Binding a mixed polar and nonpolar surface on a DUF3168 protein

A surface that mixes nonpolar side chains, charges and exposed backbone poses a chemical problem: a binder must cover the greasy parts while replacing the water it strips from polar groups. The target here, a DUF3168 domain-containing protein from Cryobacterium, presented such a surface to a helical minibinder of 93 residues.

Target sequence: MTAREQLVTALTAVIPRTWKLVPYQDNLDTLDRVTLVLKQSTISKAPAAPQGAHIVSYLLTLVTPETDAQKAELALDALVDELLFMLDGITWLTWDTATKVQFSDSNMAYDITVEALTRKAK

Starting binder: QYSFEIFRERVLSSPGDPEANEELFEIIREIFEELARELGGEEFLEFFLSRENYRFLLLQFKKLLRRRGVSRAEIVKKEKVFINFFREDYLDN

The two are predicted to dock like this:
């Protein structure tokens, strides 16, 4: 199982069922619910240990379907707090920063950088 | 348990507040026990305690404090203890 697959499985277990998880960067035309997009960040200088351990960096983009600017900002603040709390429940995962961004012409989002400790599959 | 015993000895021998140093050791030990339970093996210790790799451990340290309900202000203080130890005590490894 790859590090991406492990992260998708863990996220699926912790996020609300009403959220949509997009496990790779894809074209999202219309959003009807809170959406979490998993993007692979840069291949970082995460050191390979003699035991085959790696730290892999990912970007999570949390998007609100709300298009009204004021409502979107309030919704995102609450949603990101919930997400960060849920991420803290995943033992081998840490988050570093959460930054508000414009996802599209209509939708605002948060970009959250995460680091996952993985071990070489046997 | 020789690697944890060496690590404990170095932390508790470090300058500064003995209670803060003992807390630092206990939190790091807890992190490694959880990681070993989830991912298997305790051989990660030397890897993550190196000067080049302690950033991931720092993030885990702060996460565990958040999970325990430690206030943001207190986390900042405890982070300083962490950074001082890893800058001084692992530079000679």
């Amino acid at each position: 199982m790859t590090a991406r697959e492990q992260l998708v499985t863990a996220l699926t277990a912790v996020i609300p069922r009403t959220w949509k998880l997009v496990p790779y960067q894809d074209n999202l035309d219309t959003l009807d619910r809170v959406t979490l997009v998993l993007k692979q960040s840069t291949i970082s200088k995460a050191p390979a240990a003699p035991q085959g351990a790696h730290i892999v960096s990912y970007l999570l983009t949390l998007v609100t379907p709300e298009t009204d600017a004021q409502k979107a900002e309030l919704a995102l603040d609450a949603l990101v707090d919930e997400l960060l709390f849920m991420l803290d429940g995943i033992t081998w995962l840490t988050w570093d920063t959460a930054t508000k961004v414009q996802f599209s012409d209509s939708n605002m989002a948060y970009d959250i950088t995460v680091e996952a400790l993985t071990r070489k599959a046997k | 348990q020789y690697s944890f015993e060496i690590f404990r000895e170095r932390v508790l021998s470090s300058p500064g507040d003995p209670e803060a140093n003992e807390e630092l050791f206990e939190i790091i030990r807890e992190i490694f026990e959880e990681l070993a339970r989830e991912l298997g093996g305790e051989e990660f210790l030397e890897f993550f305690l190196s000067r080049e790799n302690y950033r991931f451990l720092l993030l885990q340290f702060k996460k565990l404090l958040r999970r325990r309900g430690v206030s943001r202000a207190e986390i900042v203080k405890k982070e300083k203890v962490f950074i001082n130890f890893f800058r001084e005590d692992y530079l000679d490894n």

The target's strands carried Ile55, Thr94, Trp95 and Leu117 alongside charged Asp96, Glu115 and Arg119. Its loops supplied Pro50, Gln51, Thr91 and Trp92, and a helix supplied Asp88. All structures and changes in binding described here came from computation, not measurement. Each variant was made by editing the reference, the best binder up to that point, and was compared with it.

1. Arg55→Lys + Lys63→Leu. Binder Arg55 had formed a salt bridge with target Asp96, while Lys63 lay against target Asp88 and hydrogen-bonded to the backbone of Ile90, Thr91 and Leu93. The variant was predicted to bind far less readily. No reliable pose emerged. Leucine's side chain cannot donate hydrogen bonds, a plausible cause, although the edits were not separated.

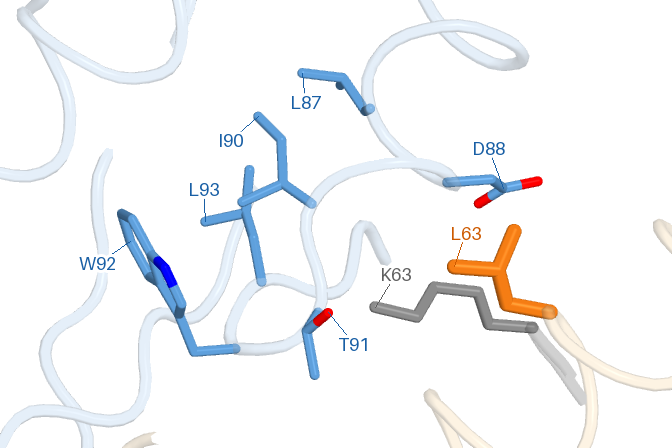
Lys63→Leu laid onto the earlier pose near target Asp88, Ile90, Thr91 and Leu93, with the old side chain gray, the new one orange and target residues blue. These views use one predicted model apiece and draw its polar contacts as dashes; the description keeps to bonds found in a majority of the models.

2. Leu35→Arg + Leu39→His. Both leucines had rested on target Trp92 and Leu117, and Leu35 also on Thr91. The computed outcome against the reference was a large loss. The binder could not be placed with confidence, perhaps because polar replacements covered this nonpolar patch poorly.

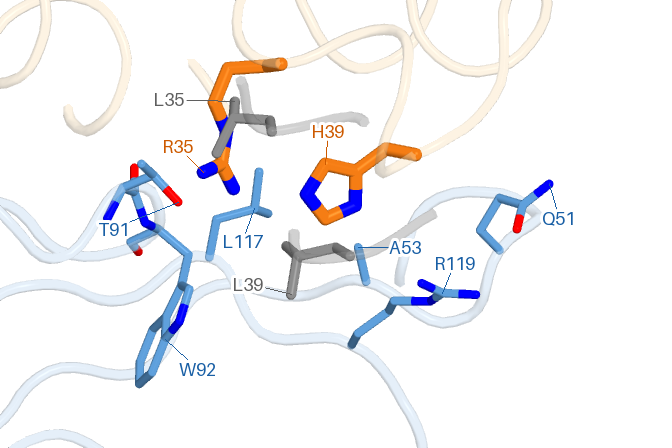
Leu35→Arg + Leu39→His near target Thr91, Trp92, Leu117 and Arg119.

3. Glu38→Arg + Arg66→Gln. Glu38 had touched target Thr91; Arg66 had paired with target Asp88 and leaned on Trp95. These edits were a large loss for predicted binding. The model gave no trustworthy pose. Removing the salt bridge or reversing the charge at binder position 38 could have been responsible.

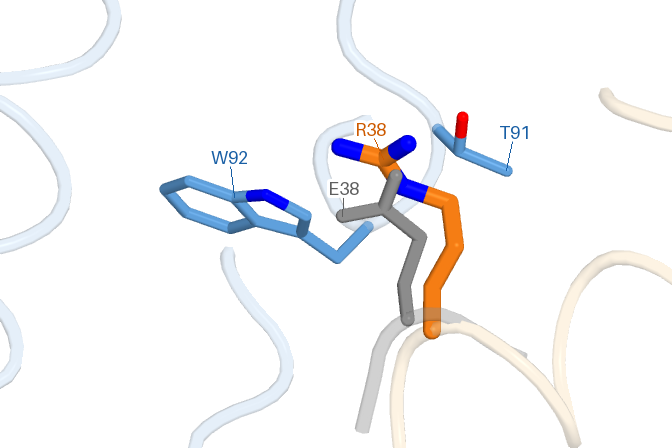
Glu38→Arg beside target Thr91 and Trp92.

4. Arg55→Lys + Asp92→Asn. Binder Arg55 had paired with target Asp96, whereas binder Asp92 had no lasting contact. Modelled binding improved, and both edits entered the reference. Lys55 bridged target Asp96 and Glu115, while Asn92 stayed off the interface. Binder Glu38 and Leu39 gained backbone hydrogen bonds to target Arg119 and Gln51, respectively, though Glu43 lost its salt bridge to that arginine. Reaching both carboxylates may have helped, and the result cast suspicion on Lys63→Leu in variant 1.

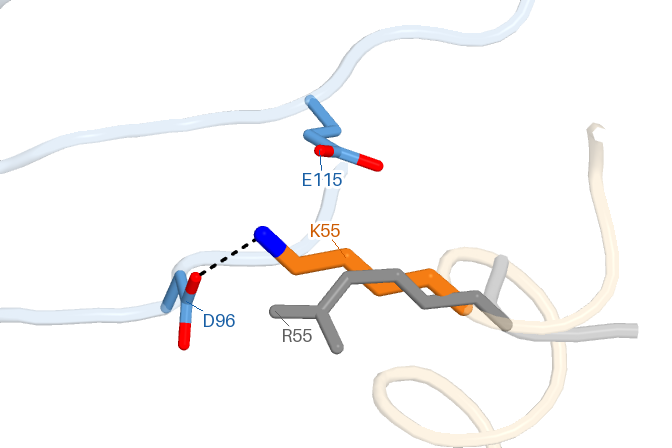
Arg55→Lys with target Asp96 and Glu115.

5. Asp17→Gly + Leu59→Asn. Asp17, in a binder loop, had no stable target partner; Leu59 had contacted target Thr94 and Asp96, with a backbone hydrogen bond to the former. The variant was expected to bind less readily. Asn59 retained only packing against Thr94, and the backbone bonds from binder positions 38 and 39 disappeared. Either the reduced contact or a more flexible glycine loop could have accounted for the decline.

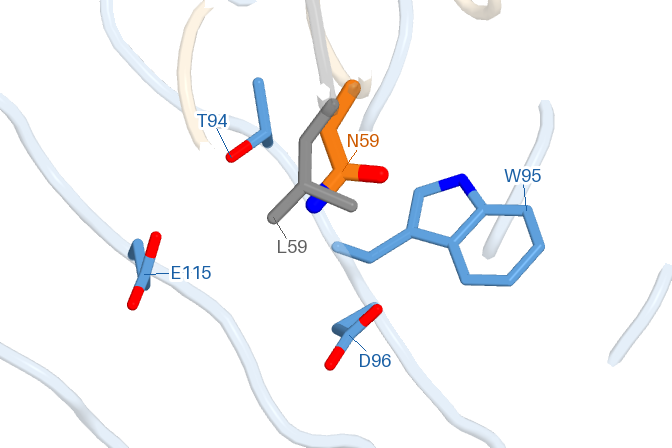
Leu59→Asn near target Thr94, Trp95 and Asp96.

6. Glu43→Val + Lys63→His. Glu43 had touched target Pro50 and hydrogen-bonded to Gln51; Lys63 had held the target backbone at Ile90, Thr91 and Leu93. Relative to the reference, the prediction was a large loss. Val43 only grazed target Arg119, and His63 bonded instead to target Asp88 and Trp95. Shorter and mostly neutral, histidine probably could not replace lysine's ammonium group among backbone carbonyls, though the valine may also have cost something.

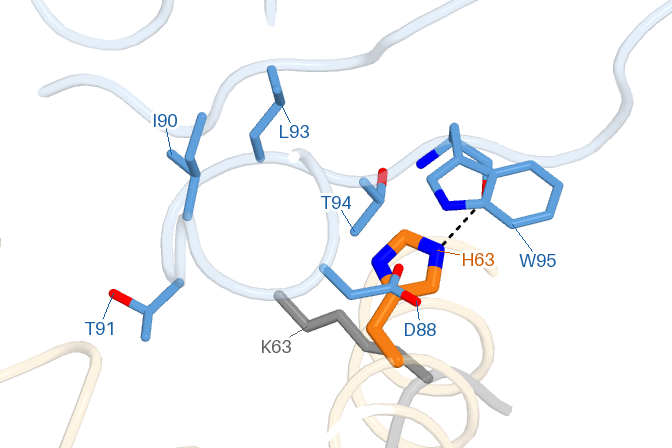
Lys63→His among target Asp88, Ile90, Thr91, Leu93 and Trp95.

7. Phe48→Tyr + Phe56→Leu. Both rings had contacted target Leu117, and Phe56 also covered target Ile55, Thr94 and Glu115. The pair was a loss for computed binding. Tyr48 kept its contact, but Leu56 reached only Ile55 and Glu115, and binder Lys55 lost its bridge to target Asp96. Leucine was probably too small to span the strands as the ring had.

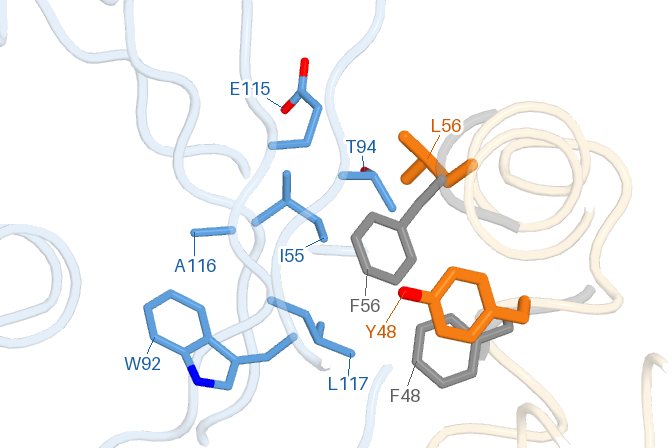
Phe48→Tyr + Phe56→Leu near target Ile55, Thr94, Glu115 and Leu117.

8. Leu35→Phe + Asn53→Thr. In the reference, Leu35 had touched target Thr91, and Asn53 target Ile55. Predicted binding was essentially unchanged, so neither edit was kept. Phe35 extended to target Trp92 and Leu117, and Thr53 preserved the old contact. The extra packing may have been offset by the loss of backbone bonds from binder positions 38 and 39.

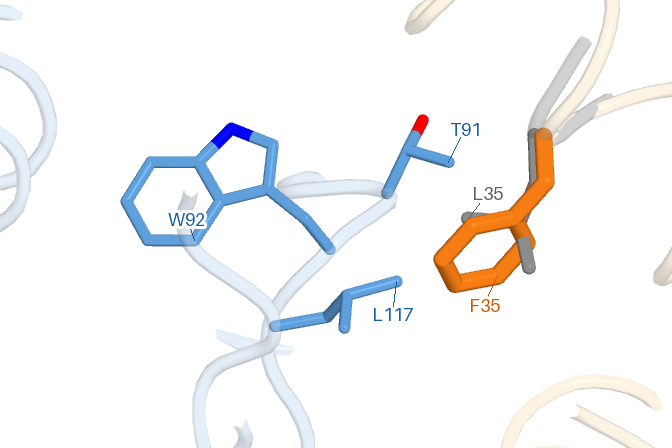
Leu35→Phe with target Thr91, Trp92 and Leu117.

9. Leu59→Asn + Val70→Thr. Leu59 had lain against target Thr94 and Asp96; Val70, in a binder loop, had no persistent contact. The variant was predicted to bind more readily and became the reference. This time Asn59 hydrogen-bonded to Asp96, while binder Gly40 and Glu43 engaged target Arg119 through a backbone bond and a salt bridge. An amide plausibly suited this polar stretch of strand. Yet the same edit had accompanied a loss in variant 5, so the companion edits evidently mattered in ways their contacts did not explain.

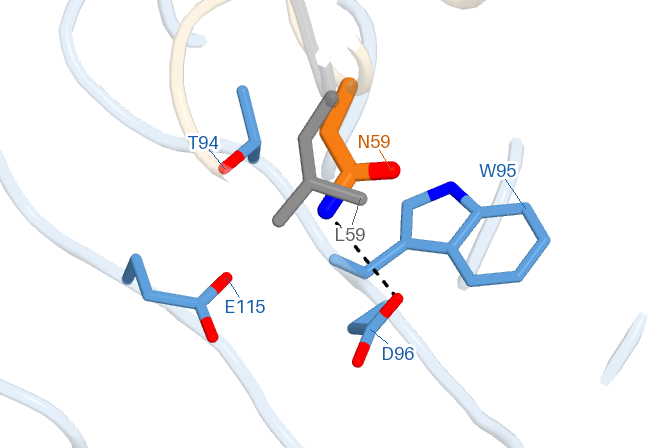
Leu59→Asn beside target Thr94, Asp96 and Glu115.

10. Glu38→Ile + Asp89→Asn. Glu38 had rested on target Thr91, while binder Asp89 lacked a regular partner. The computed comparison with the reference was a wash. Ile38 added contact with target Trp92, but the links from binder Gly40 and Glu43 to target Arg119 were lost, suggesting an even trade.

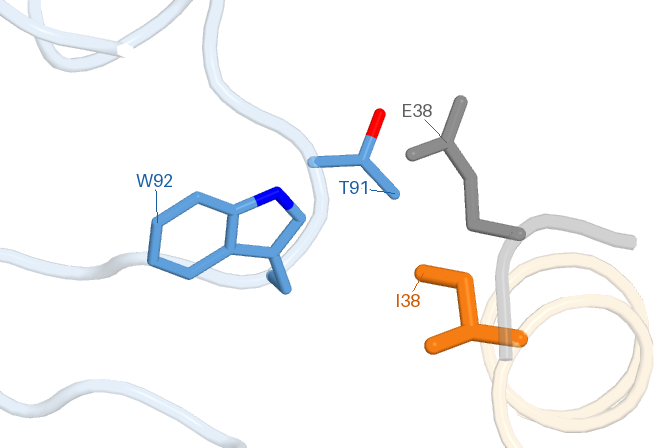
Glu38→Ile next to target Thr91 and Trp92.

11. Glu43→Lys + Arg67→Gln. Glu43 had bonded to target Gln51 and paired with Arg119; Arg67 had merely brushed target Asp88. The edits were a large loss for modelled binding. Lys43 touched only target Pro50, Gln67 bonded to the Asp88 backbone, and binder Asn59 lost its hydrogen bond to target Asp96. Placing a positive charge near Arg119 was a likely penalty, though it was not tested alone.

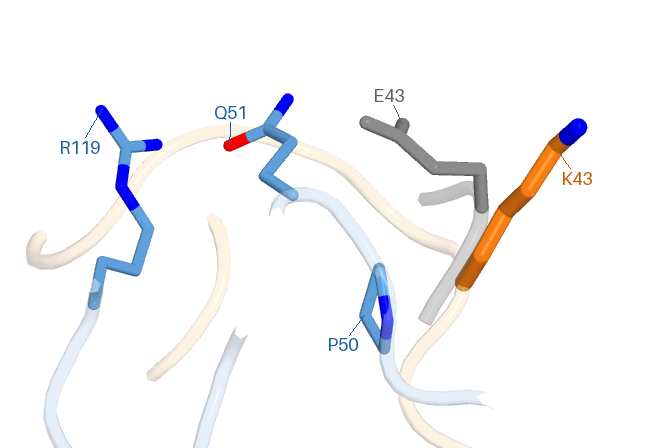
Glu43→Lys near target Pro50, Gln51 and Arg119.

12. Gly41→Glu + Phe44→Leu. Gly41, in a binder loop, had scarcely reached target Arg119, against which Phe44 lay. Predicted binding stayed about the same. Glu41 formed a salt bridge with Arg119 as binder Glu43 lost its own, and Leu44 skimmed target Ala53 and Leu117. One carboxylate seemed to stand in for another.

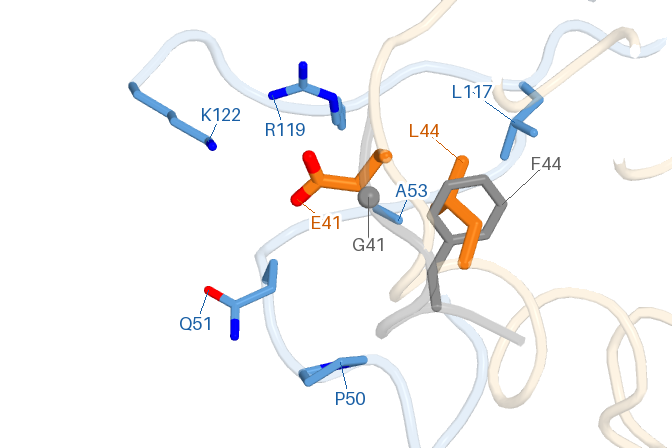
Gly41→Glu + Phe44→Leu with target Ala53, Leu117 and Arg119.

13. Glu38→Ile + Lys55→Tyr. Glu38 had contacted target Thr91, and Lys55 had paired with target Asp96. The variant was expected to bind much as before. Ile38 settled on target Trp92 and Leu117, binder Phe56 also reached that tryptophan, and Tyr55 hardly met target Glu115. Added nonpolar contact may have compensated for the missing salt bridge.

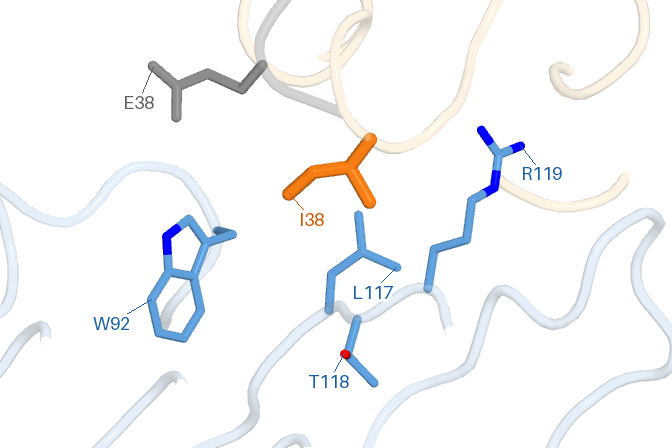
Glu38→Ile near target Trp92, Leu117 and Arg119, with the old binder laid onto the new pose.

14. Gly41→Asp + Phe44→Asn. Both old residues had met target Arg119, the glycine only faintly. Against the reference, the predicted result was a draw. Asp41 grazed target Gln51 and Arg119, and Asn44 held no consistent contact. As in variant 12, the ring at binder position 44 appeared dispensable.

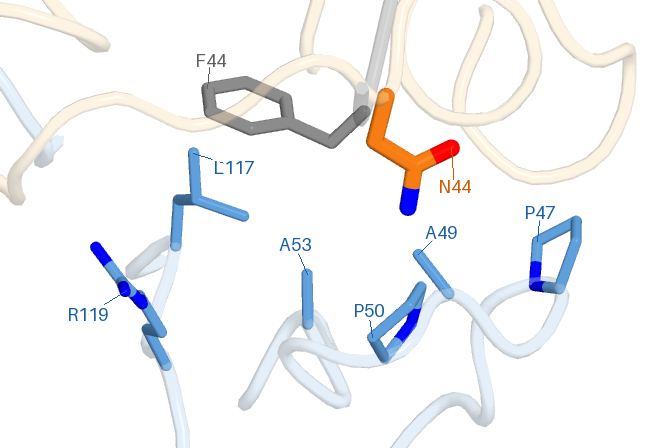
Phe44→Asn near target Pro50, Ala53, Leu117 and Arg119.

15. Glu38→Ile + Phe48→Leu. Glu38 had touched target Thr91, while Phe48 by now had no sustained contact. The pair was a gain for computed binding and was carried forward. Ile38 lay against target Trp92 and made a backbone hydrogen bond to Arg119, binder Phe44 gained target Pro50, and Leu48 remained off the interface. Because Ile38 had appeared in two neutral variants, Leu48 may have helped by adjusting how the binder's helices packed; the contacts alone did not settle this.

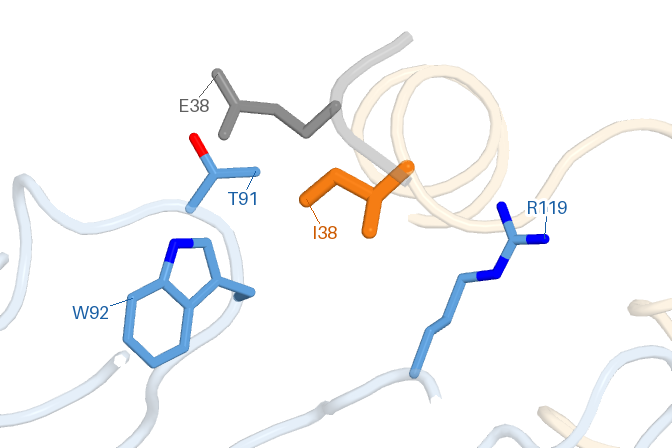
Glu38→Ile with target Thr91, Trp92 and Arg119.

16. Leu39→Asn + Arg66→Lys. Leu39 had covered target Leu117 and Arg119; Arg66 had bridged to target Asp88 and rested on Trp95. Modelled binding fell sharply. Asn39 retained only Leu117, and Lys66 scarcely reached Asp88. Both edits were plausible causes: asparagine put an amide on a nonpolar patch, and lysine kept the charge without arginine's reach or flat face.

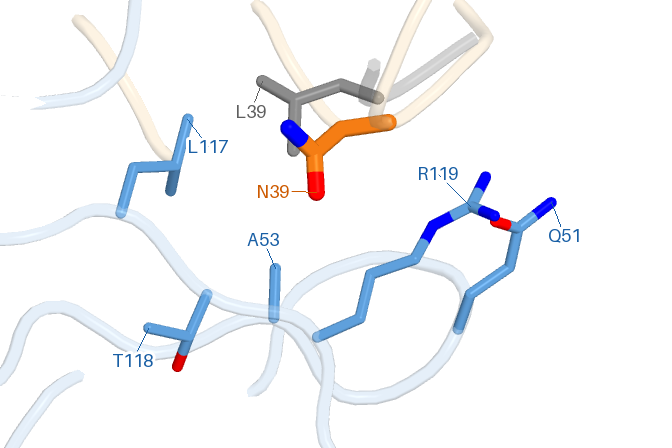
Leu39→Asn beside target Gln51, Leu117 and Arg119.

17. Phe44→Lys + Asn59→Ile. Phe44 had contacted target Pro50, Gln51 and Ala53; Asn59 had touched target Thr94 and hydrogen-bonded to Asp96. These edits were a large loss for predicted binding. No dependable pose remained. Lysine may have been repelled by target Arg119, or branched, nonpolar isoleucine may have fitted poorly beside Asp96.

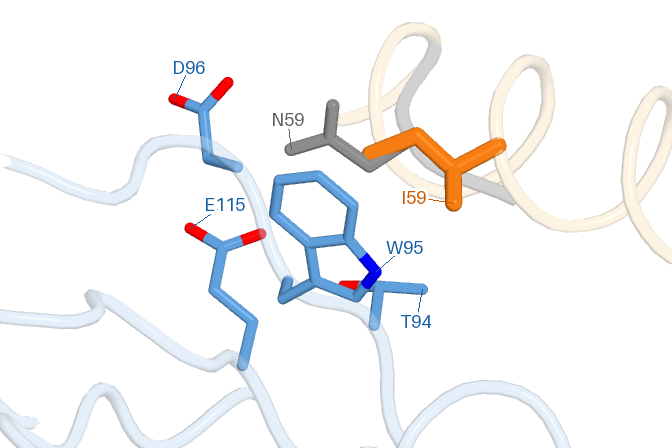
Asn59→Ile near target Thr94, Asp96 and Glu115.

The best design overall was variant 15, predicted to bind far better than the start, with a confidently modelled interface. It carried Glu38→Ile + Phe48→Leu + Arg55→Lys + Leu59→Asn + Val70→Thr + Asp92→Asn.

Final binder: QYSFEIFRERVLSSPGDPEANEELFEIIREIFEELARILGGEEFLEFLLSRENYKFLLNQFKKLLRRRGTSRAEIVKKEKVFINFFREDYLNN

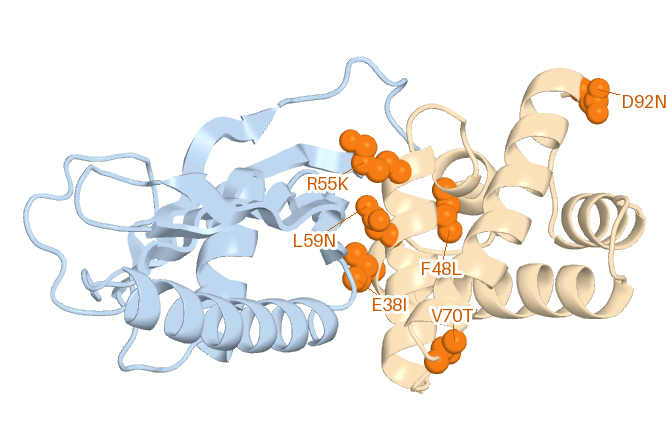
The whole final complex, with the target pale blue, the binder pale orange and side chains that differ from the start as orange spheres.

The predictions favored nonpolar cover over target Ile55, Trp92 and Leu117. The binder supplied it with leucine at 35 (phenylalanine was tolerated), isoleucine at 38, leucine at 39 and aromatic rings at 47 and 56, although Phe47 was never varied. Beside this patch they favored specific polar partners: Lys63 for the target backbone at Ile90, Thr91 and Leu93, Arg66 for target Asp88 and Trp95, and Asn59 with the more replaceable Lys55 for target Asp96. Binder positions 41 and 44 accepted several side chains.

Since edits came in pairs, the warnings remained inferences. The predictions disfavored polar residues at binder positions 35 and 39, a smaller side chain at 56, any tested replacement of Lys63 or Arg66, and positive charge at 38, 43 or 44, near target Arg119.